Ranking substitutions in a minibinder against carboxymuconolactone decarboxylase

The target was a bacterial carboxymuconolactone decarboxylase.

Target sequence: MTKPGEALGRRLPLADPATLTSAQRDLFEALTAAWGPFADGAGVQMTTEDGRLIGPFNIFLLHPEVTAKLSEFQAAEATHTTLPKRVREVVIIAVGAVWGADYELYARTHVARKAGLSDQAVTTLANGGIPEDLSDEEKIAARLVHQLSTRHRVDDELYREAEQAFGRTGLFDIIAVMGVYQTVCSALALFEVPAPEAAAGLNGSSRGSDHPE

Starting binder: SKGMLVIALMERLKNIPDEEFNEVLSSKDPSKAMKKIVKQVMEDENDSLIEDHIELKVRYGLFYLFWIKKEEKQ

Here is the predicted structure of the unmutated complex.
């Protein structure tokens, strides 16, 4: 029988913990120590049953020194952000939708609930839409991500709305969290990293494949 | 005071005694060990952060010790 964990690597085979270089092992231990409890608490799968990292964490092993600096930047943006938790989650999901990053969108269905986003809002954002039940500032954040990511320019009216809602520091904070997750999501897309199977059965995924216009 | 807590935590971890450092790295539950340190810093700074913010500090503190500080002690 095909082991489920082997399918979770796709283009990038899952690294065997027994064959890691010294730097990879140090990063493996740091990621596991730092992120393991968070992942467990959110119900997000971080490893296979035999202990191999999945998702972006497997990608991160490719270049430990660069990953370490990305992790430091992520910690700074998350710790110091002026953005409300819901706004930050809206930005992250919207980036994931732009890139079609299946693992990231999977993880966000679990994490966004802690920020108070409805399941319907998360699904709509994941499909590139703007949920009706978002606040005005949350909708502005989603629109900002869409225009920046697709046009690399922002309409004057949207900019004024965003500046009014978040202030210039808040705008920078949106860019900072976008930057972290664009890096993560584009890597997930490049290596075609899948979401874990939802359950033991062959139940369909709610991912991307079923969303009309 | 959230910014002051981060600064205080960074200073505490940069100056962590070798014995305590080794205890965290060899702990069966490093997250619990780090949470104790974070709560100690919170008390020293008269801070009352909510649980979610503690988890962020614990995550960063663990990454700092397991990667950054460990590298310094080659």
């Amino acid at each position: 029988m095909t082991k489920p964990g082997e399918a979770l690597g796709r283009r990038l085979p899952l690294a065997d913990p027994a064959t890691l270089t010294s730097a990879q092992r140090d990063l493996f231990e740091a990621l596991t120590a730092a992120w393991g409890p968070f992942a467990d608490g959110a119900g997000v799968q971080m490893t296979t049953e035999d202990g191999r990292l999945i998702g972006p964490f497997n990608i991160f092993l490719l270049h430990p020194e660069v990953t370490a600096k990305l992790s430091e930047f992520q910690a700074a943006e998350a710790t110091h952000t002026t953005l409300p938790k819901r706004v930050r989650e809206v930005v992250i999901i919207a980036v994931g939708a732009v890139w079609g990053a299946d693992y990231e969108l999977y993880a966000r269905t679990h994490v966004a609930r802690k920020a108070g986003l409805s399941d319907q809002a998360v699904t709509t954002l994941a499909n590139g839409g703007i949920p009706e039940d978002l606040s005005d500032e949350e909708k502005i954040a989603a629109r900002l991500v869409h225009q920046l990511s697709t046009r690399h320019r922002v309409d004057d009216e949207l900019y004024r709305e965003a500046e009014q809602a978040f202030g210039r520091t808040g705008l920078f904070d949106i860019i900072a969290v976008m930057g972290v997750y664009q890096t993560v999501c584009s890597a997930l897309a490049l290596f075609e990293v899948p979401a874990p199977e939802a359950a033991a059965g062959l139940n369909g995924s709610s991912r991307g494949s079923d969303h009309p216009e | 005071s959230k910014g002051m807590l981060v600064i205080a935590l960074m200073e505490r971890l940069k100056n962590i005694p070798d014995e305590e450092f080794n205890e965290v790295l060899s702990s069966k539950d490093p997250s619990k060990a780090m949470k104790k340190i974070v709560k100690q810093v919170m008390e020293d700074e008269n801070d009352s952060l909510i649980e979610d913010h503690i988890e962020l500090k614990v995550r960063y503190g663990l990454f700092y010790l397991f990667w950054i500080k460990k590298e310094e002690k080659q």

All structures and binding outcomes below were predicted by computation, and none was measured.

Trial 1 combined R59L and F63L in the binder's fourth helix and ranked worse than the start, which remained the working design. R59 had rested against target A34 and W35, and F63 against target L27, A30, A68 and S71. The variant could not be placed reliably, so its contacts were unknown and neither leucine could be blamed alone.

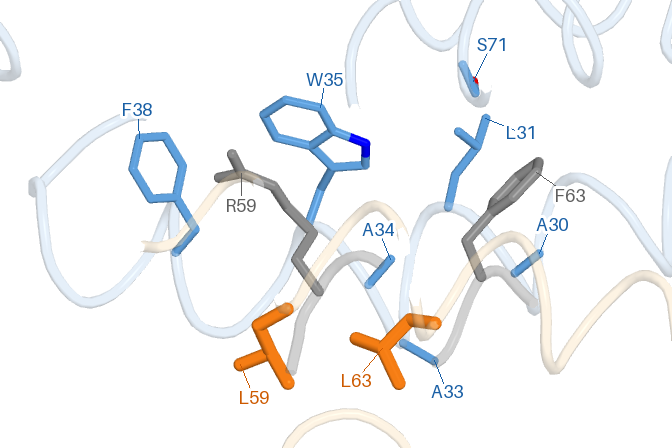
R59L and F63L overlaid on the earlier pose, with old side chains gray, new ones orange and target residues, including A30, A34 and W35, blue. These views use one predicted model apiece and draw its polar contacts as dashes; a bond that most other predictions lack is treated as absent in the text.

Trial 2, F63Q alone, also ranked worse and was dropped. Again no dependable binding pose emerged. A polar glutamine was probably a poor replacement for a ring lying on a mostly nonpolar patch.

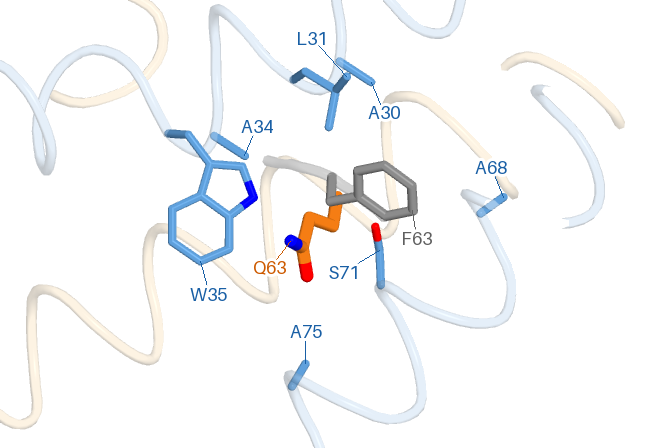
F63Q overlaid on the earlier pose, near target A30, W35, A68 and S71.

With E71R in trial 3, predicted binding was far stronger, and this became the working design. The glutamate had made no lasting contact, whereas the arginine reached from the end of helix 4 to target A23 and formed a salt bridge with target D26. Binder W67 also picked up target A23. Reversing the charge beside an acidic target residue likely explained the gain.

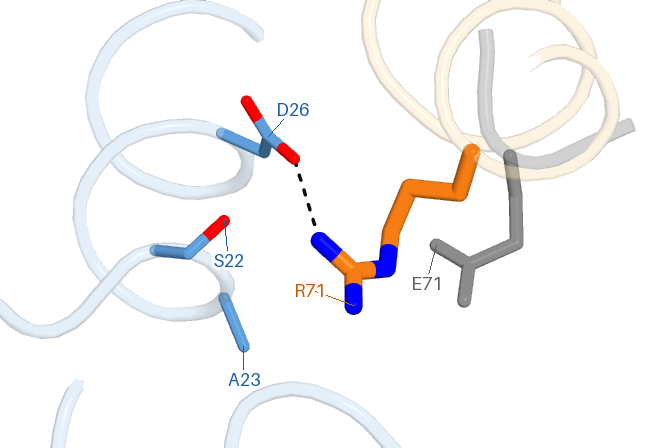
E71R beside target S22, A23 and D26.

Trial 4 made W67Y, one helical turn away, and the modelled interface improved. Tyrosine kept the tryptophan's contacts with target D26, L27, P64, E65 and A68 and added a hydrogen bond to E65. That bond apparently outweighed losing target A23 and loosening binder S31 from target P37. The substitution was kept.

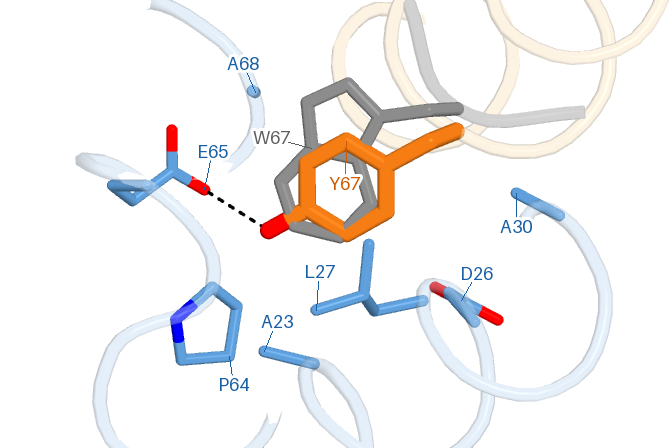
W67Y among target L27, P64, E65 and A68.

Trial 5 paired S31Y with Y67I, ranked far worse and was discarded. In helix 3, Y31 settled against target P37, which serine had only grazed. I67, however, gained target A30 while losing P64 and E65, and binder R71 lost a hydrogen bond to target S22. Position 67 seemed the likelier cause, though the pair left that unresolved.

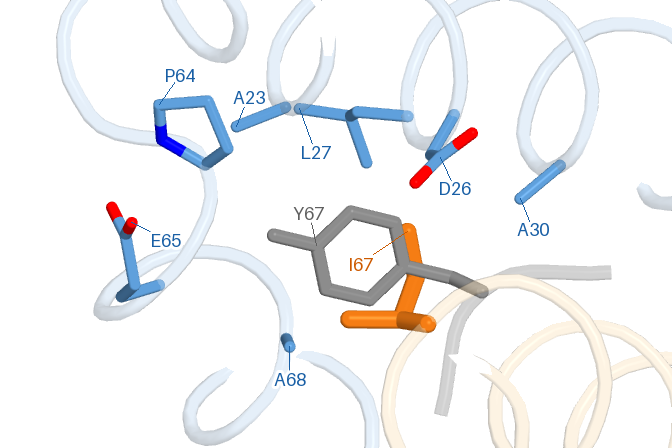
Y67I with target L27, A30, P64 and E65.

L25I, in trial 6, left predicted binding about the same and was not adopted. Neither side chain at this helix 2 position held a contact with the target, and losing the one between binder E55 and target F38 seemed to matter little.

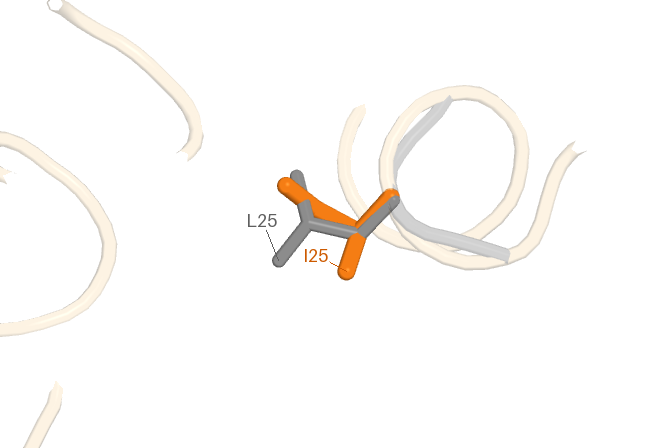
L25I, with no target residue near enough to draw.

Trial 7 introduced R59K and I68R, and the variant was predicted to bind far more weakly. K59 retained target A34 and W35 and added F38, so its contacts offered no explanation. I68 had leaned on target E72, and R68 made a salt bridge there but also came close to target K69. Repulsion between those positive charges may have hurt, although it was not tested alone. Both substitutions were dropped.

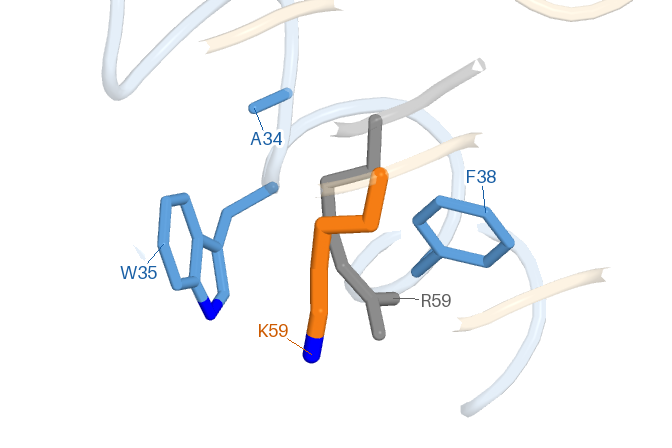
R59K beside target A34, W35 and F38.

In trial 8, F66I came with K70N, and the modelled interface deteriorated. The smaller I66 kept target E29 and A30 but lost A33, while neutral N70 gave up the lysine's salt bridges to target D26 and E29. Either loss could have been responsible, and the working design stood.

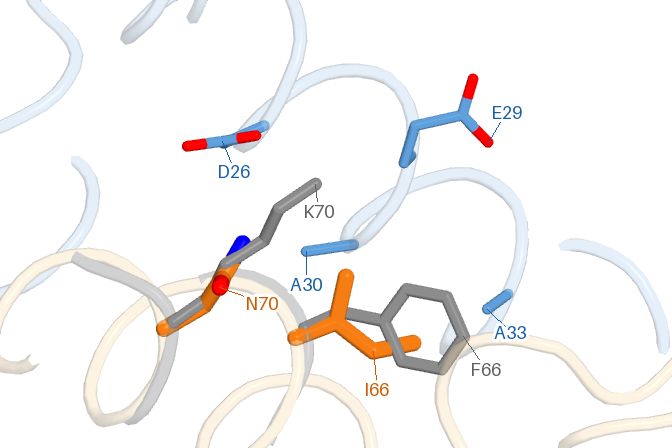
F66I and K70N facing target D26, E29, A30 and A33.

Trial 9, V6Y plus H53D, ranked better, and both were carried forward. In helix 1, Y6 lay against target T79, whereas valine had touched target H80. In helix 4, D53 formed a salt bridge with target K85, where histidine had lacked a steady partner. Binder I7 and Y60 gained target H80 and W35 respectively, while binder E55 and L62 lost target F38 and A33. The new charge pair plausibly helped, but its share could not be separated.

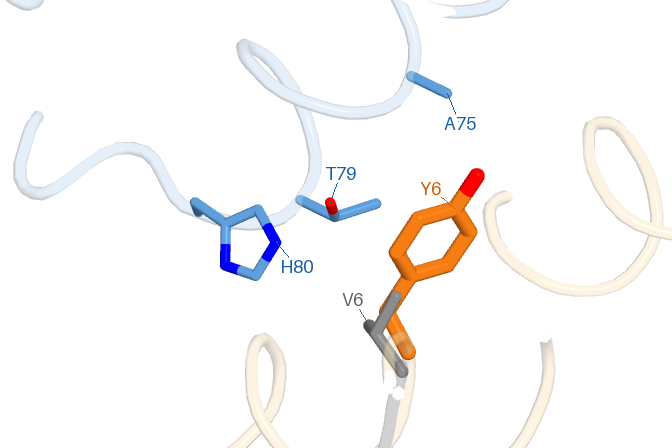
V6Y near target A75, T79 and H80.

After F63L and Y67M in trial 10, predicted binding was far weaker, so neither was kept. F63 had spanned target L27, A30, W35, A68 and S71, of which leucine reached only A30. Methionine preserved the tyrosine's packing but lacked its hydrogen bond to target E65. Binder I7, R59 and Y60 also lost contacts, suggesting that removing both rings disturbed the wider fit.

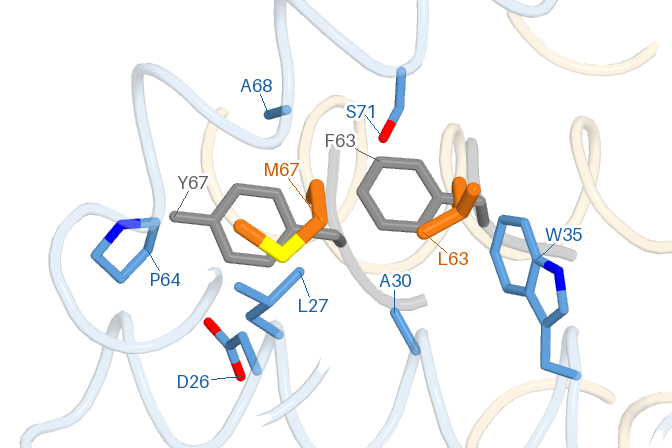
F63L and Y67M among target L27, A30, W35, P64 and A68.

Trial 11 tested R71S, which ranked worse and was set aside. Arginine had hydrogen-bonded to target S22, touched A23 and paired with D26, while serine held none of these. This supported the value of a long, positive side chain here.

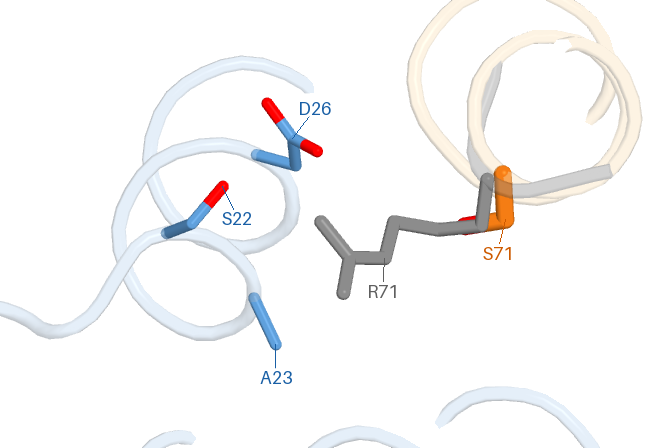
R71S near target S22, A23 and D26.

Trial 12 placed Q74R at the binder's C-terminus, and the ranking was essentially unchanged. Both side chains merely brushed target S22 and D26, so the added charge apparently found no firm partner. The working design kept its glutamine.

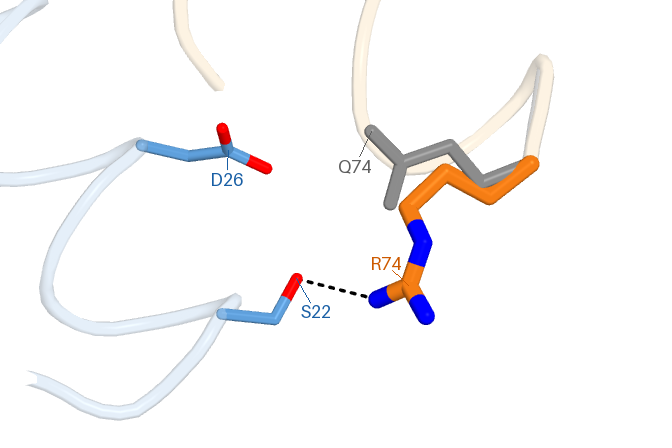
Q74R beside target S22 and D26.

Trial 13 brought I50D and K57L together, giving a variant that was predicted to bind more tightly and became the working design. From a loop, D50 formed a salt bridge with target K85, which isoleucine had hardly reached. L57 made less contact with target T79 than lysine had, but binder K2 now rested on T79, binder G3 made a backbone-to-backbone hydrogen bond with it, and binder Y6 added target A75. Charge pairing and a closer helix 1 may both have contributed, though neither substitution was isolated.

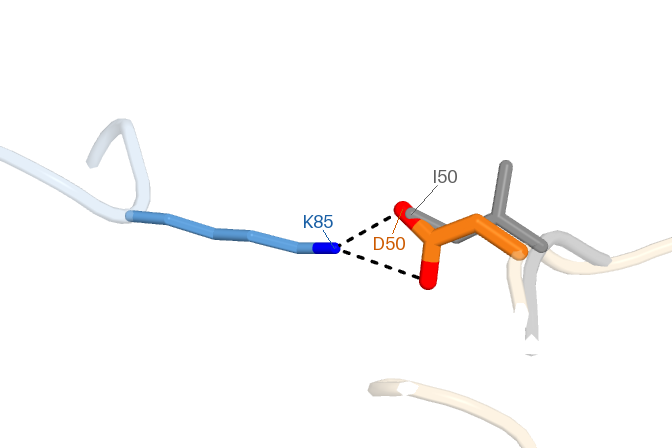
I50D next to target K85.

With Y67L in trial 14, the modelled interface deteriorated, and tyrosine stayed. Leucine held target D26, L27 and A68 but lost P64 and the hydrogen bond to E65, and nearby binder K70 and R71 shed contacts too. Hydrophobic bulk alone appeared insufficient here.

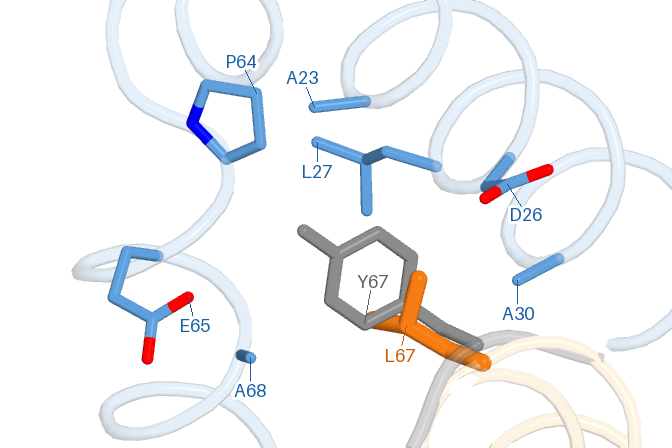
Y67L with target D26, L27, P64, E65 and A68.

Trial 15, I7N in helix 1, made no appreciable difference to predicted binding and was not retained. Packing against target H80 gave way to a hydrogen bond with the same residue, seemingly an even trade.

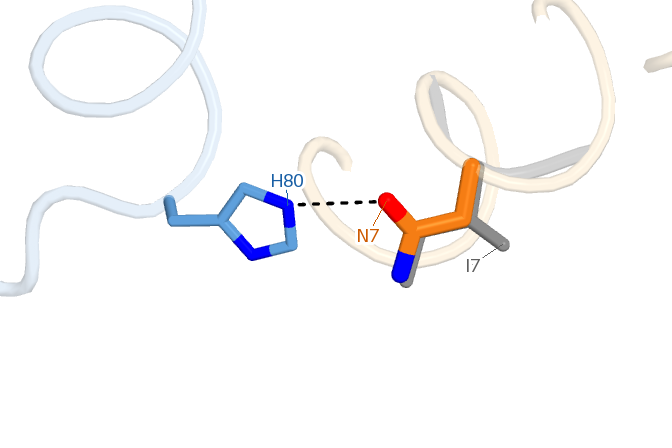
I7N beside target H80.

The best design overall came from trial 13. It carried V6Y, I50D, H53D, K57L, W67Y and E71R, ranked far better than the start and had a confidently predicted interface.

Final binder: SKGMLYIALMERLKNIPDEEFNEVLSSKDPSKAMKKIVKQVMEDENDSLDEDDIELLVRYGLFYLFYIKKREKQ

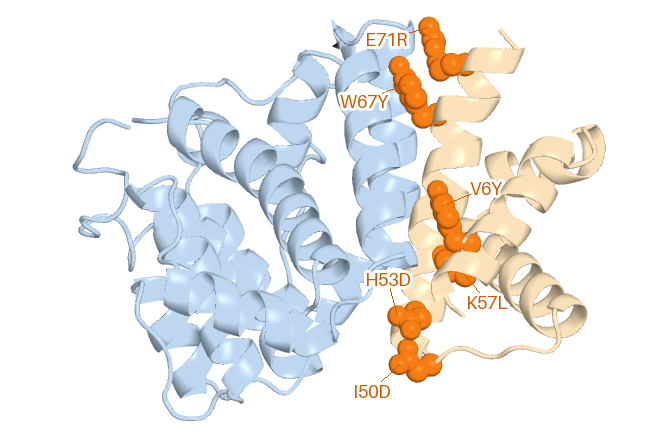
The final complex, with the target pale blue, the binder pale orange and side chains differing from the start as orange spheres.

Against this target, the predictions favored an interface carried by binder helix 4, with aromatic residues at its center. Phenylalanine at 63 covered the patch around target L27, A30 and A68, and tyrosine at 67 combined packing with a hydrogen bond to target E65. Binder R59, F66, I68 and K70 surrounded these and looked worth preserving, although each was changed only as part of a pair.

Toward the edges, the predictions favored complementary charge: arginine at binder 71 for target D26 and, on evidence from paired substitutions, aspartates at binder 50 and 53 for target K85. Binder helix 1, including Y6, added contacts around target T79, while the substitutions at binder 7, 25 and 74 mattered little. The choices to avoid were giving up the ring at 63, an aliphatic residue at 67, a short or acidic one at 71, and possibly a positive charge at 68, next to target K69.